Reading a nanobody interface on a DUF1993 protein

A lone tyrosine is the only aromatic residue in the site we examine, a stretch of helix and its neighbouring loops on a DUF1993 domain-containing protein from Alphaproteobacteria. The binder is a nanobody, numbered sequentially along its chain. Every structure and effect described here comes from a computer prediction, and none is measured.

Target sequence: MLQGRAFLAARRDDAVDAGFFKQVQTACDSPKLCIARLSGIAAPVNDDSEATIAELQTRIADTLGYIASVPREAIDGQEAREVTLTFPGGEMKFLGQPYVTGFAIPNFYFHVTTAYILLRGAGVPVGKRDYMGERV

Starting binder: QVQLQESGGGLVQSGGSLRLSCAASRNIDEFLYSGWYRQAPGNQRELVASIFRTGRALYVDSVKGRFTISRDIAENTVYLQMNSLNPEDTAVYYCKGLELERRPGSEYWGKGTQVTVSS

Computed backbone of the complex, before any changes:
């Protein structure tokens, strides 16, 4: 997974707005809910109340801990498991593999990229290397 | 390197209780999470309970209300209190810890402790 905690840890000011917080929250929720939906192991619930970067870092750590705690065996073999997402306008149904490849992964990267763009727009000096997690 | 050592397993009658301990050689407050897993003969290892860096706990449905995971950071020890045991809880119980690092962290496992619940 991306170096999300290192990415946020490099930021020391509060020049970002509520839109950035929402992107980080959603970027955490996408993989968390993916694992919960495929494994059947309920994930910790977040109430989206973060008001500081430190609180976002805590959410990221909990998300990584949850994902790491779920055994591979709970996920392996779930390619055909039915996944239902409920929206105000209806439902979307997927099989497990198309859900991961067609929704969960693209959704995660959409929100990570949006958070990155918001940091750059706020003047945080981050670049592609920071996004990719490469060392100079 | 962190070493994990489980203790507290044994033979117990159905309805009884046991407390498992997982002593870490250092630094459990640096873990992203610690967890207890179990494996019965012929089965895959399964998650039982996790405790995250924030102290939040997660339990699988089969043990909810009967088991409690906790930790003592000063003693570098993770506990699993197991109450109302039944024969289906019979397994080798393993402790796991995942260290927080700049890249995906080091994962550590104990050697396991046997829990046997007689009917």
């Amino acid at each position: 997974m991306l170096q999300g905690r290192a990415f946020l840890a490099a930021r020391r000011d509060d020049a970002v707005d509520a839109g950035f917080f929402k992107q980080v929250q959603t970027a955490c929720d996408s993989p968390k809910l993916c694992i919960a939906r495929l494994s059947g192991i309920a994930a910790p619930v977040n109430d989206d109340s973060e008001a500081t970067i430190a609180e976002l870092q805590t959410r990221i750590a909990d998300t990584l801990g949850y994902i790491a705690s779920v055994p591979r065996e709970a996920i392996d073999g779930q390619e055909a498991r039915e996944v239902t997402l409920t929206f105000p306008g209806g439902e979307m149904k997927f099989l497990g593999q198309p859900y991961v490849t067609g929704f969960a992964i693209p959704n995660f990267y959409f929100h990570v990229t949006t958070a990155y763009i918001l940091l750059r727009g706020a003047g945080v000096p981050v670049g592609k290397r920071d996004y990719m997690g490469e060392r100079v | 390197q962190v070493q994990l050592q489980e203790s507290g397993g044994g033979l117990v009658q159905s309805g009884g209780s046991l407390r498992l301990s997982c002593a870490a050689s250092r630094n459990i407050d640096e873990f992203l999470y610690s967890g207890w897993y179990r494996q019965a003969p012929g089965n895959q290892r399964e998650l039982v309970a996790s405790i995250f860096r924030t102290g939040r706990a997660l339990y699988v449905d089969s043990v909810k209300g009967r088991f409690t995971i906790s930790r003592d950071i000063a003693e570098n020890t993770v506990y699993l209190q197991m109450n109302s045991l039944n024969p289906e809880d019979t397994a080798v119980y393993y402790c796991k810890g995942l260290e927080l690092e700049r890249r995906p962290g080091s994962e550590y496992w104990g050697k396991g402790t046997q829990v046997t619940v007689s009917s």

That tyrosine is the target's Y66. It shares its helix with A61, D62, L64, G65, A68 and S69, while I41, P44, V45 and P71 lie in loops. Each step makes a substitution in the reference, meaning the best design so far.

1. Problem: The binder's L58, in CDR2, packs against the target's Y66. A colleague thinks L58→I binds more poorly than the starting design. Is that true? Solution: No, it is predicted to bind more strongly, and it becomes the reference. Isoleucine keeps Y66 and also reaches the target's P44. Branching closer to the backbone probably places its nonpolar bulk better against these two rings.

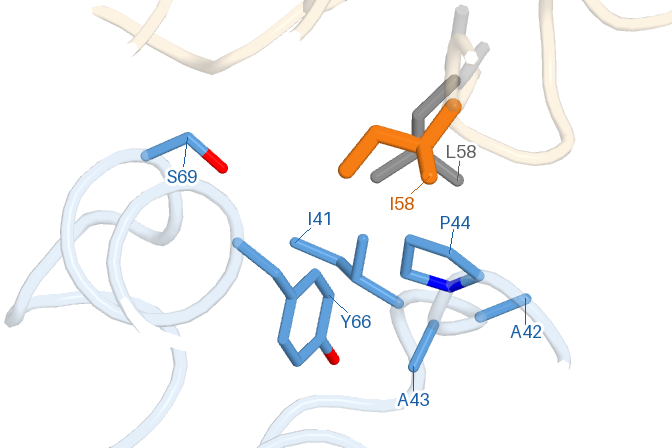
L58→I near the target's P44 and Y66, with the old side chain gray, the new one orange and target residues blue. These views use one predicted model apiece and draw its polar contacts as dashes; some don't hold up in repeat predictions, and the text doesn't count them.

2. Problem: The binder's R53, also in CDR2, only grazes the target's D62. Is R53→H harmful or helpful to the complex? Solution: Very harmful, in the prediction, so arginine stays. Histidine makes no lasting contact, although the binder's T54 now touches the target's T58. The contacts do not explain so large a loss.

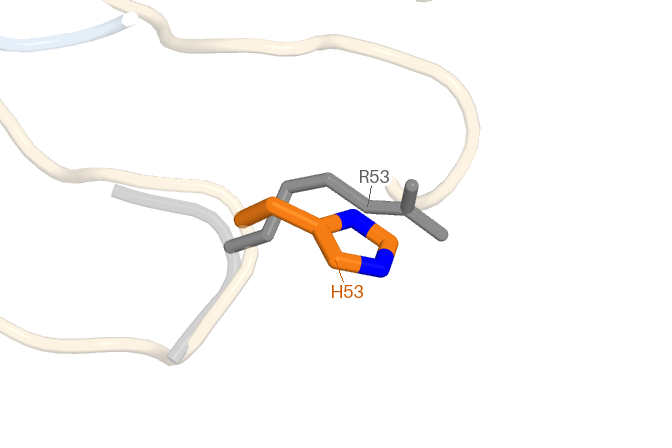
R53→H, with no target residue near enough to draw.

3. Problem: The binder's K96, in CDR3, hydrogen-bonds to the backbone of the target's A68 in the starting design but only brushes it in the reference. Would one anticipate weaker binding from K96→I? Solution: Yes, far weaker binding is predicted, and lysine is retained. The variant has no reliable docked position. Isoleucine is shorter and its side chain cannot donate a hydrogen bond, so lysine's reach and polar tip may matter more than the faint contact suggests.

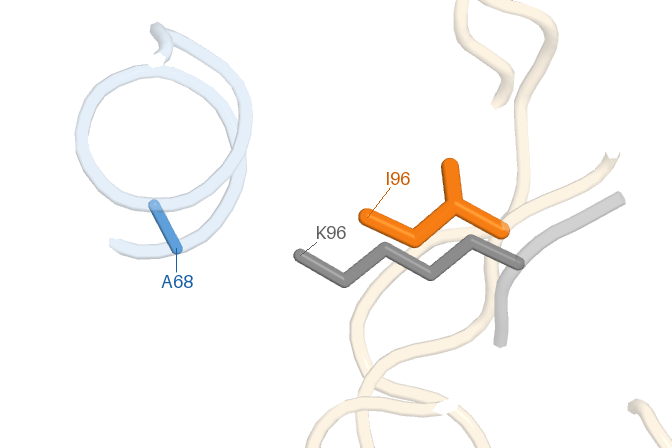
K96→I beside the target's A68.

4. Problem: Return to the binder's R53 and its slight touch on the target's D62. Suppose your supervisor asks you to check whether R53→N is a better binder than the reference. Is it? Solution: No, it is predicted to be much poorer and is dropped. Asparagine just skims the target's A61. Short polar side chains may suit this loop badly, but the contacts offer no clear cause.

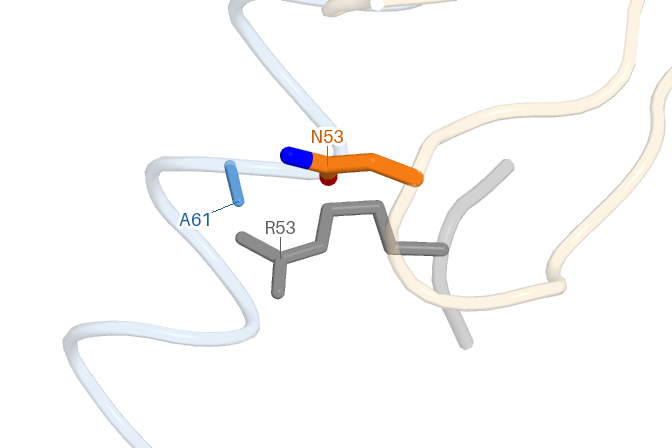
R53→N beside the target's A61.

5. Problem: The binder's R102, in CDR3, has a glancing contact with the target's E134. State whether R102→Y is favourable or unfavourable for binding. Solution: Neither; it looks neutral in the model, and the reference stands. Tyrosine finds no consistent partner on the target. The arginine's charge apparently contributes little at this fringe of the interface.

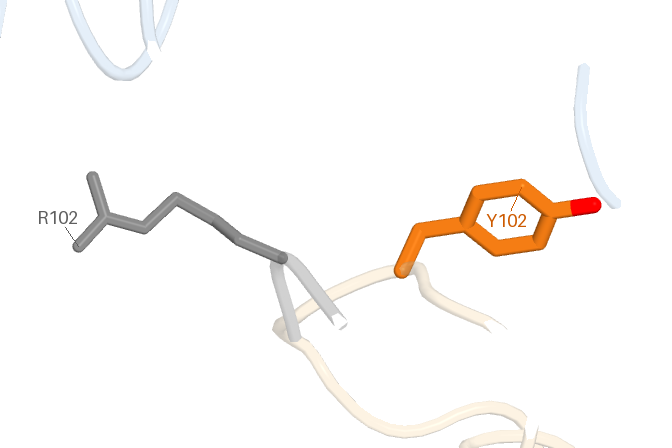
R102→Y, with the old binder laid onto the new pose and no target residue near enough to draw.

6. Problem: The binder's Y33, in CDR1, lies against the target's G65, A68 and S69 and hydrogen-bonds to the A68 backbone. Is a colleague right to expect poorer binding from Y33→W? Solution: Yes, the predicted binding is far poorer, and we discard it. The model cannot place this variant with confidence. Small residues let a binder come very close to a helix, and tryptophan's double ring is probably too bulky for that approach.

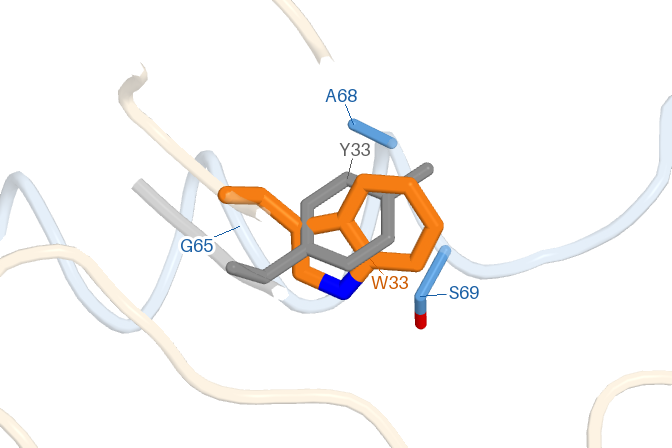
Y33→W with the target's G65, A68 and S69.

7. Problem: Next door, the binder's L32 packs against the target's A61, L64 and G65. Does L32→G harm or help the complex? Solution: It harms the modelled complex severely, so leucine remains. No dependable pose emerges. Glycine removes the side chain covering this nonpolar patch, and may also loosen CDR1.

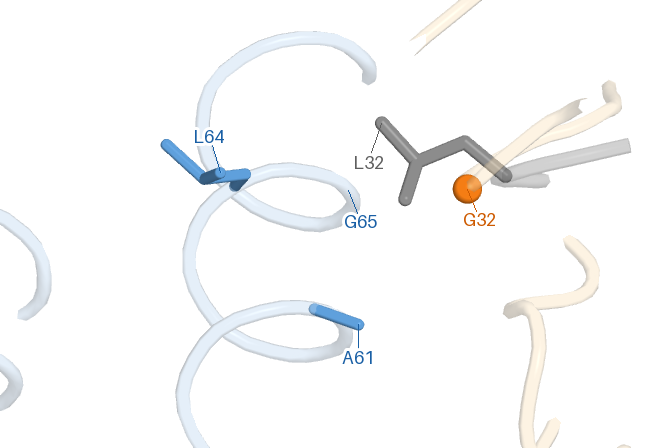
L32→G with the target's A61, L64 and G65.

8. Problem: The binder's F52, in CDR2, rests on the target's P44, G65 and Y66. Would one anticipate F52→N binding less well than the reference? Solution: Yes, much weaker binding is expected, and the substitution is rejected. How the variant docks is uncertain. A small amide is probably a poor cover for this largely nonpolar surface, since burying it costs hydrogen bonds to water.

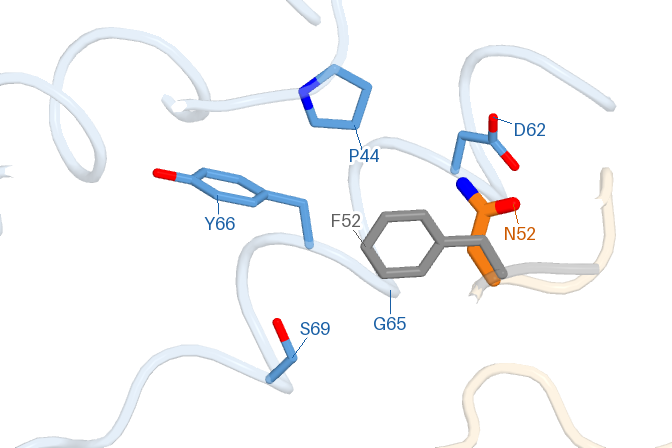
F52→N, laid onto the reference's pose, with the target's P44, D62, G65, Y66 and S69.

9. Problem: Take the binder's F52 again, over the target's P44, G65 and Y66. If asked to check, would you call F52→Y the better binder? Solution: No, it is computed to be poorer, though less drastically than asparagine, and the reference holds. Tyrosine keeps those contacts, and both touches and hydrogen-bonds to the target's S69. Crowding or partly burying the hydroxyl may cost more than the new bond returns.

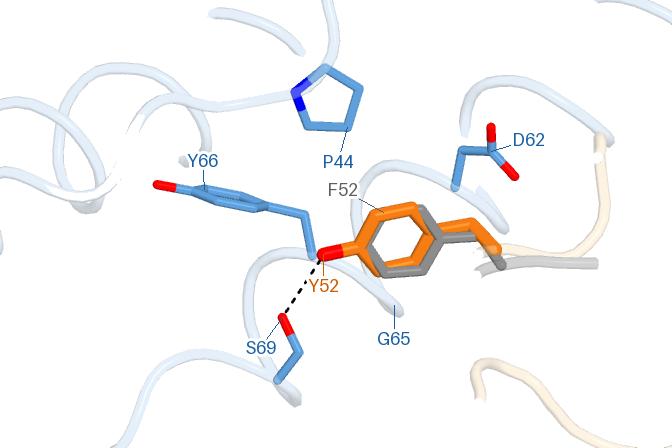
F52→Y with the target's P44, D62, G65, Y66 and S69.

10. Problem: The binder's L32 still covers the target's A61, L64 and G65. State whether L32→T is favourable or unfavourable. Solution: Strongly unfavourable, by prediction, so it is set aside. As with glycine, no trustworthy complex appears. Threonine is shorter and more polar than leucine, and together the two variants suggest that this patch needs a sizeable hydrophobic side chain.

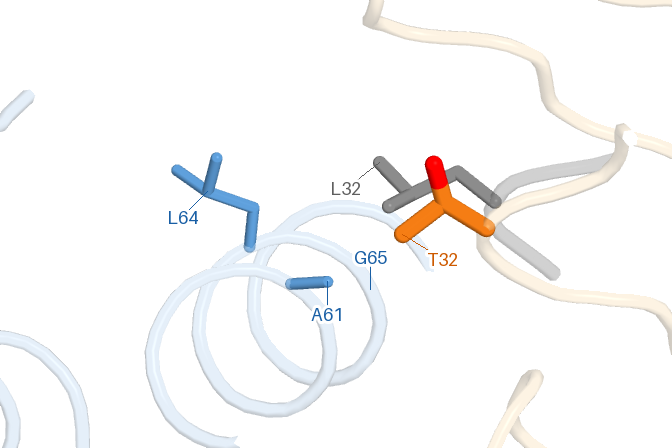
L32→T with the target's A61, L64 and G65.

11. Problem: Recall that the binder's Y33 contacts the target's G65, A68 and S69, with a hydrogen bond to the A68 backbone. A colleague thinks Y33→M weakens binding. Do you agree? Solution: No, stronger binding is predicted, and this is the new reference. Methionine packs against G65 and S69, while the binder's K96 now hydrogen-bonds to the A68 backbone. The binder's framework L47 trades the target's P71 for S69. A slim, flexible side chain probably settles against the helix more easily than either aromatic ring.

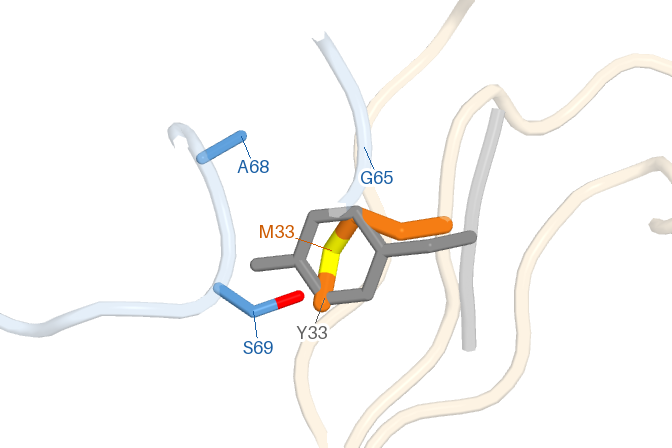
Y33→M with the target's G65, A68 and S69.

12. Problem: In this reference, the binder's F52 touches the target's P44, D62, G65 and Y66. Is F52→L harmful or helpful? Solution: Helpful, according to the model, and it is carried forward. Leucine gives up P44 but keeps the helix contacts. The binder's L47 regains the target's P71, and the backbone of its T54 gains a hydrogen bond to D62. Unlike asparagine or tyrosine, leucine has a wholly nonpolar side chain, and being smaller than phenylalanine may let CDR2 sit closer.

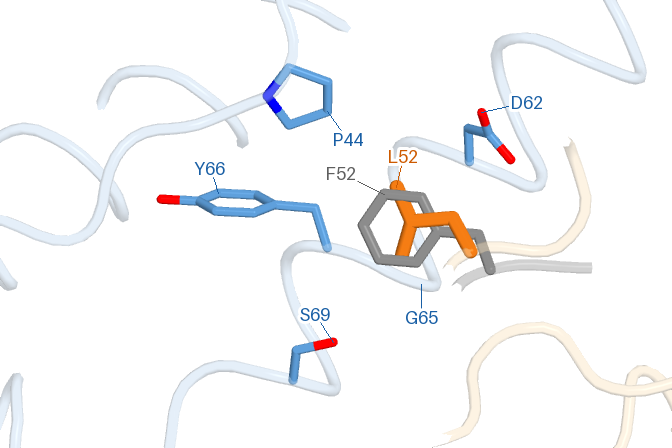
F52→L with the target's P44, D62, G65, Y66 and S69.

13. Problem: The binder's T54, in CDR2, packs against the target's D62 and hydrogen-bonds to it through both side chain and backbone. Would one anticipate weaker binding from T54→S? Solution: No, comparable binding is predicted, and threonine stays. Serine loses the packing but preserves the hydrogen bonds, which suggests the methyl group is dispensable. Elsewhere, the binder's R53 meets the target's A61, and its V60 leaves the target's I41.

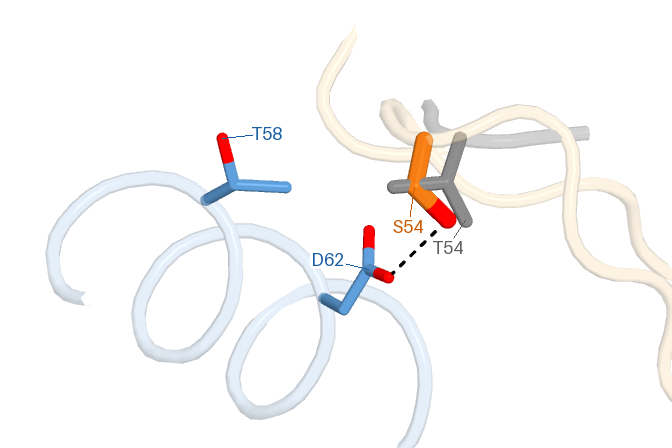
T54→S with the target's T58 and D62.

14. Problem: The binder's R53 still makes only marginal contact with the target's D62. Your supervisor wants to know whether R53→L is a better binder than the reference. What do you report? Solution: They are predicted to be on par, so nothing changes. Leucine lightly touches the target's A61 and D62, and the binder's L52 loses the target's Y66. A positive charge therefore seems unnecessary here. Leucine may suit the loop better than histidine or asparagine, but those were tried in an earlier reference, which blurs the comparison.

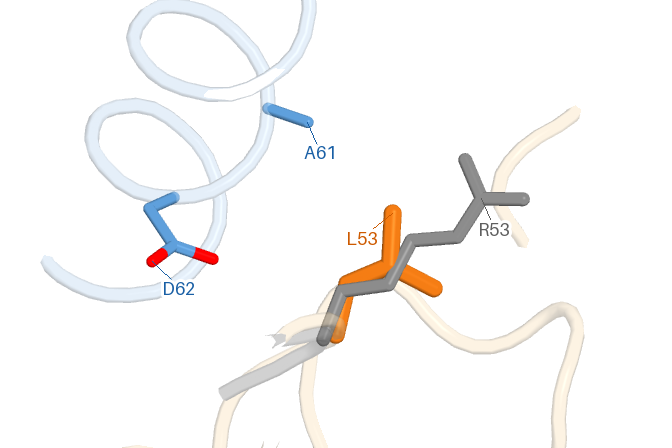
R53→L with the target's A61 and D62.

15. Problem: The binder's R56, in CDR2, lies against the target's P44 and hydrogen-bonds to the V45 backbone. State whether R56→Y is favourable or unfavourable. Solution: Neither; the computed effect is about neutral, and arginine is kept. Tyrosine retains P44 and loses the hydrogen bond. That bond seems dispensable, at least when a ring covers the proline.

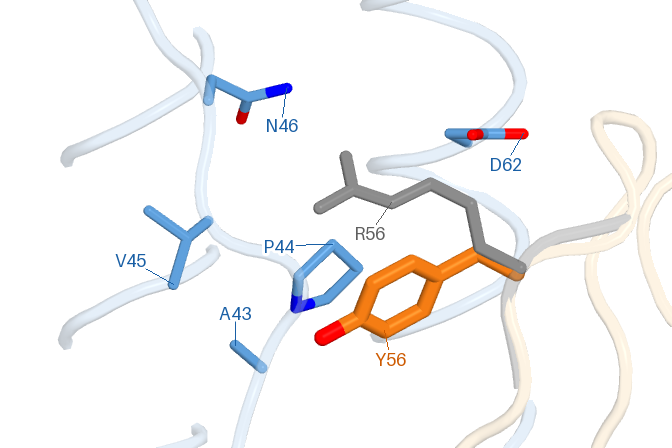
R56→Y with the target's P44, V45, N46 and D62.

16. Problem: Consider the same R56, with its contacts to the target's P44 and V45. A colleague expects R56→K to bind more poorly. Is that so? Solution: No, predicted binding is comparable, and the reference is unchanged. Lysine keeps the bond to the V45 backbone and lets go of P44, which the binder's L52 picks up. Neither contact made by position 56 appears essential by itself.

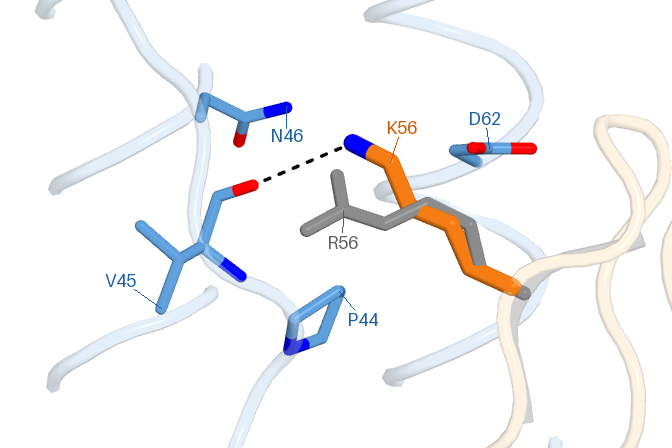
R56→K with the target's P44, V45, N46 and D62.

17. Problem: In the current reference, the binder's I58 packs against the target's Y66. Does I58→V harm or help the complex? Solution: Neither; it is roughly neutral in the prediction, and isoleucine stays. Valine touches both P44 and Y66, and the binder's L52 also reaches P44. Valine shares isoleucine's branching next to the backbone, so that shape may count for more than length.

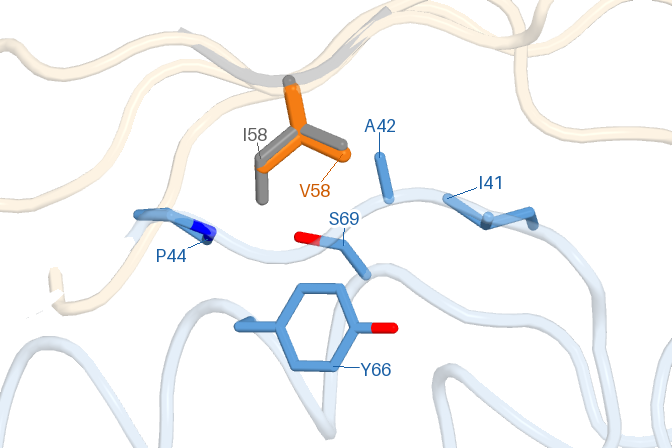
I58→V with the target's I41, P44, Y66 and S69.

The best design overall comes from step 12 and carries L58→I + Y33→M + F52→L. It is predicted to bind far better than the starting nanobody, with a confidently modelled interface.

Final binder: QVQLQESGGGLVQSGGSLRLSCAASRNIDEFLMSGWYRQAPGNQRELVASILRTGRAIYVDSVKGRFTISRDIAENTVYLQMNSLNPEDTAVYYCKGLELERRPGSEYWGKGTQVTVSS

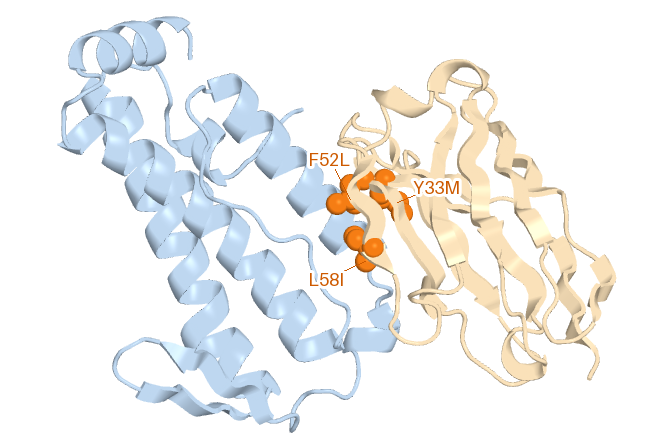
The final complex, with the target pale blue, the binder pale orange and the side chains that differ from the start as orange spheres.

What, then, does this target want? The predictions favor moderately sized nonpolar side chains against the helix around its G65 and Y66. On the binder, that means leucine at 32 beside A61, methionine at 33 over G65 and S69, leucine at 52 over D62, G65 and Y66, and isoleucine or valine at 58 against Y66.

Around this core, the predictions favor keeping lysine at 96 for the target's A68 backbone and threonine or serine at 54 for its D62. The binder's Y37 and S50 hydrogen-bond to S69, and its Q44, L47 and V60 cover the target's E73, P71 and I41, though these positions are untested. Binder positions 56 and 102 tolerate the replacements tried, and 53 accepts arginine or leucine.

The models argue against glycine or threonine at 32, tryptophan at 33, asparagine or tyrosine at 52, histidine or asparagine at 53, and isoleucine at 96. Along this helix, a close nonpolar fit appears to be worth more than extra bulk or an added hydrogen bond.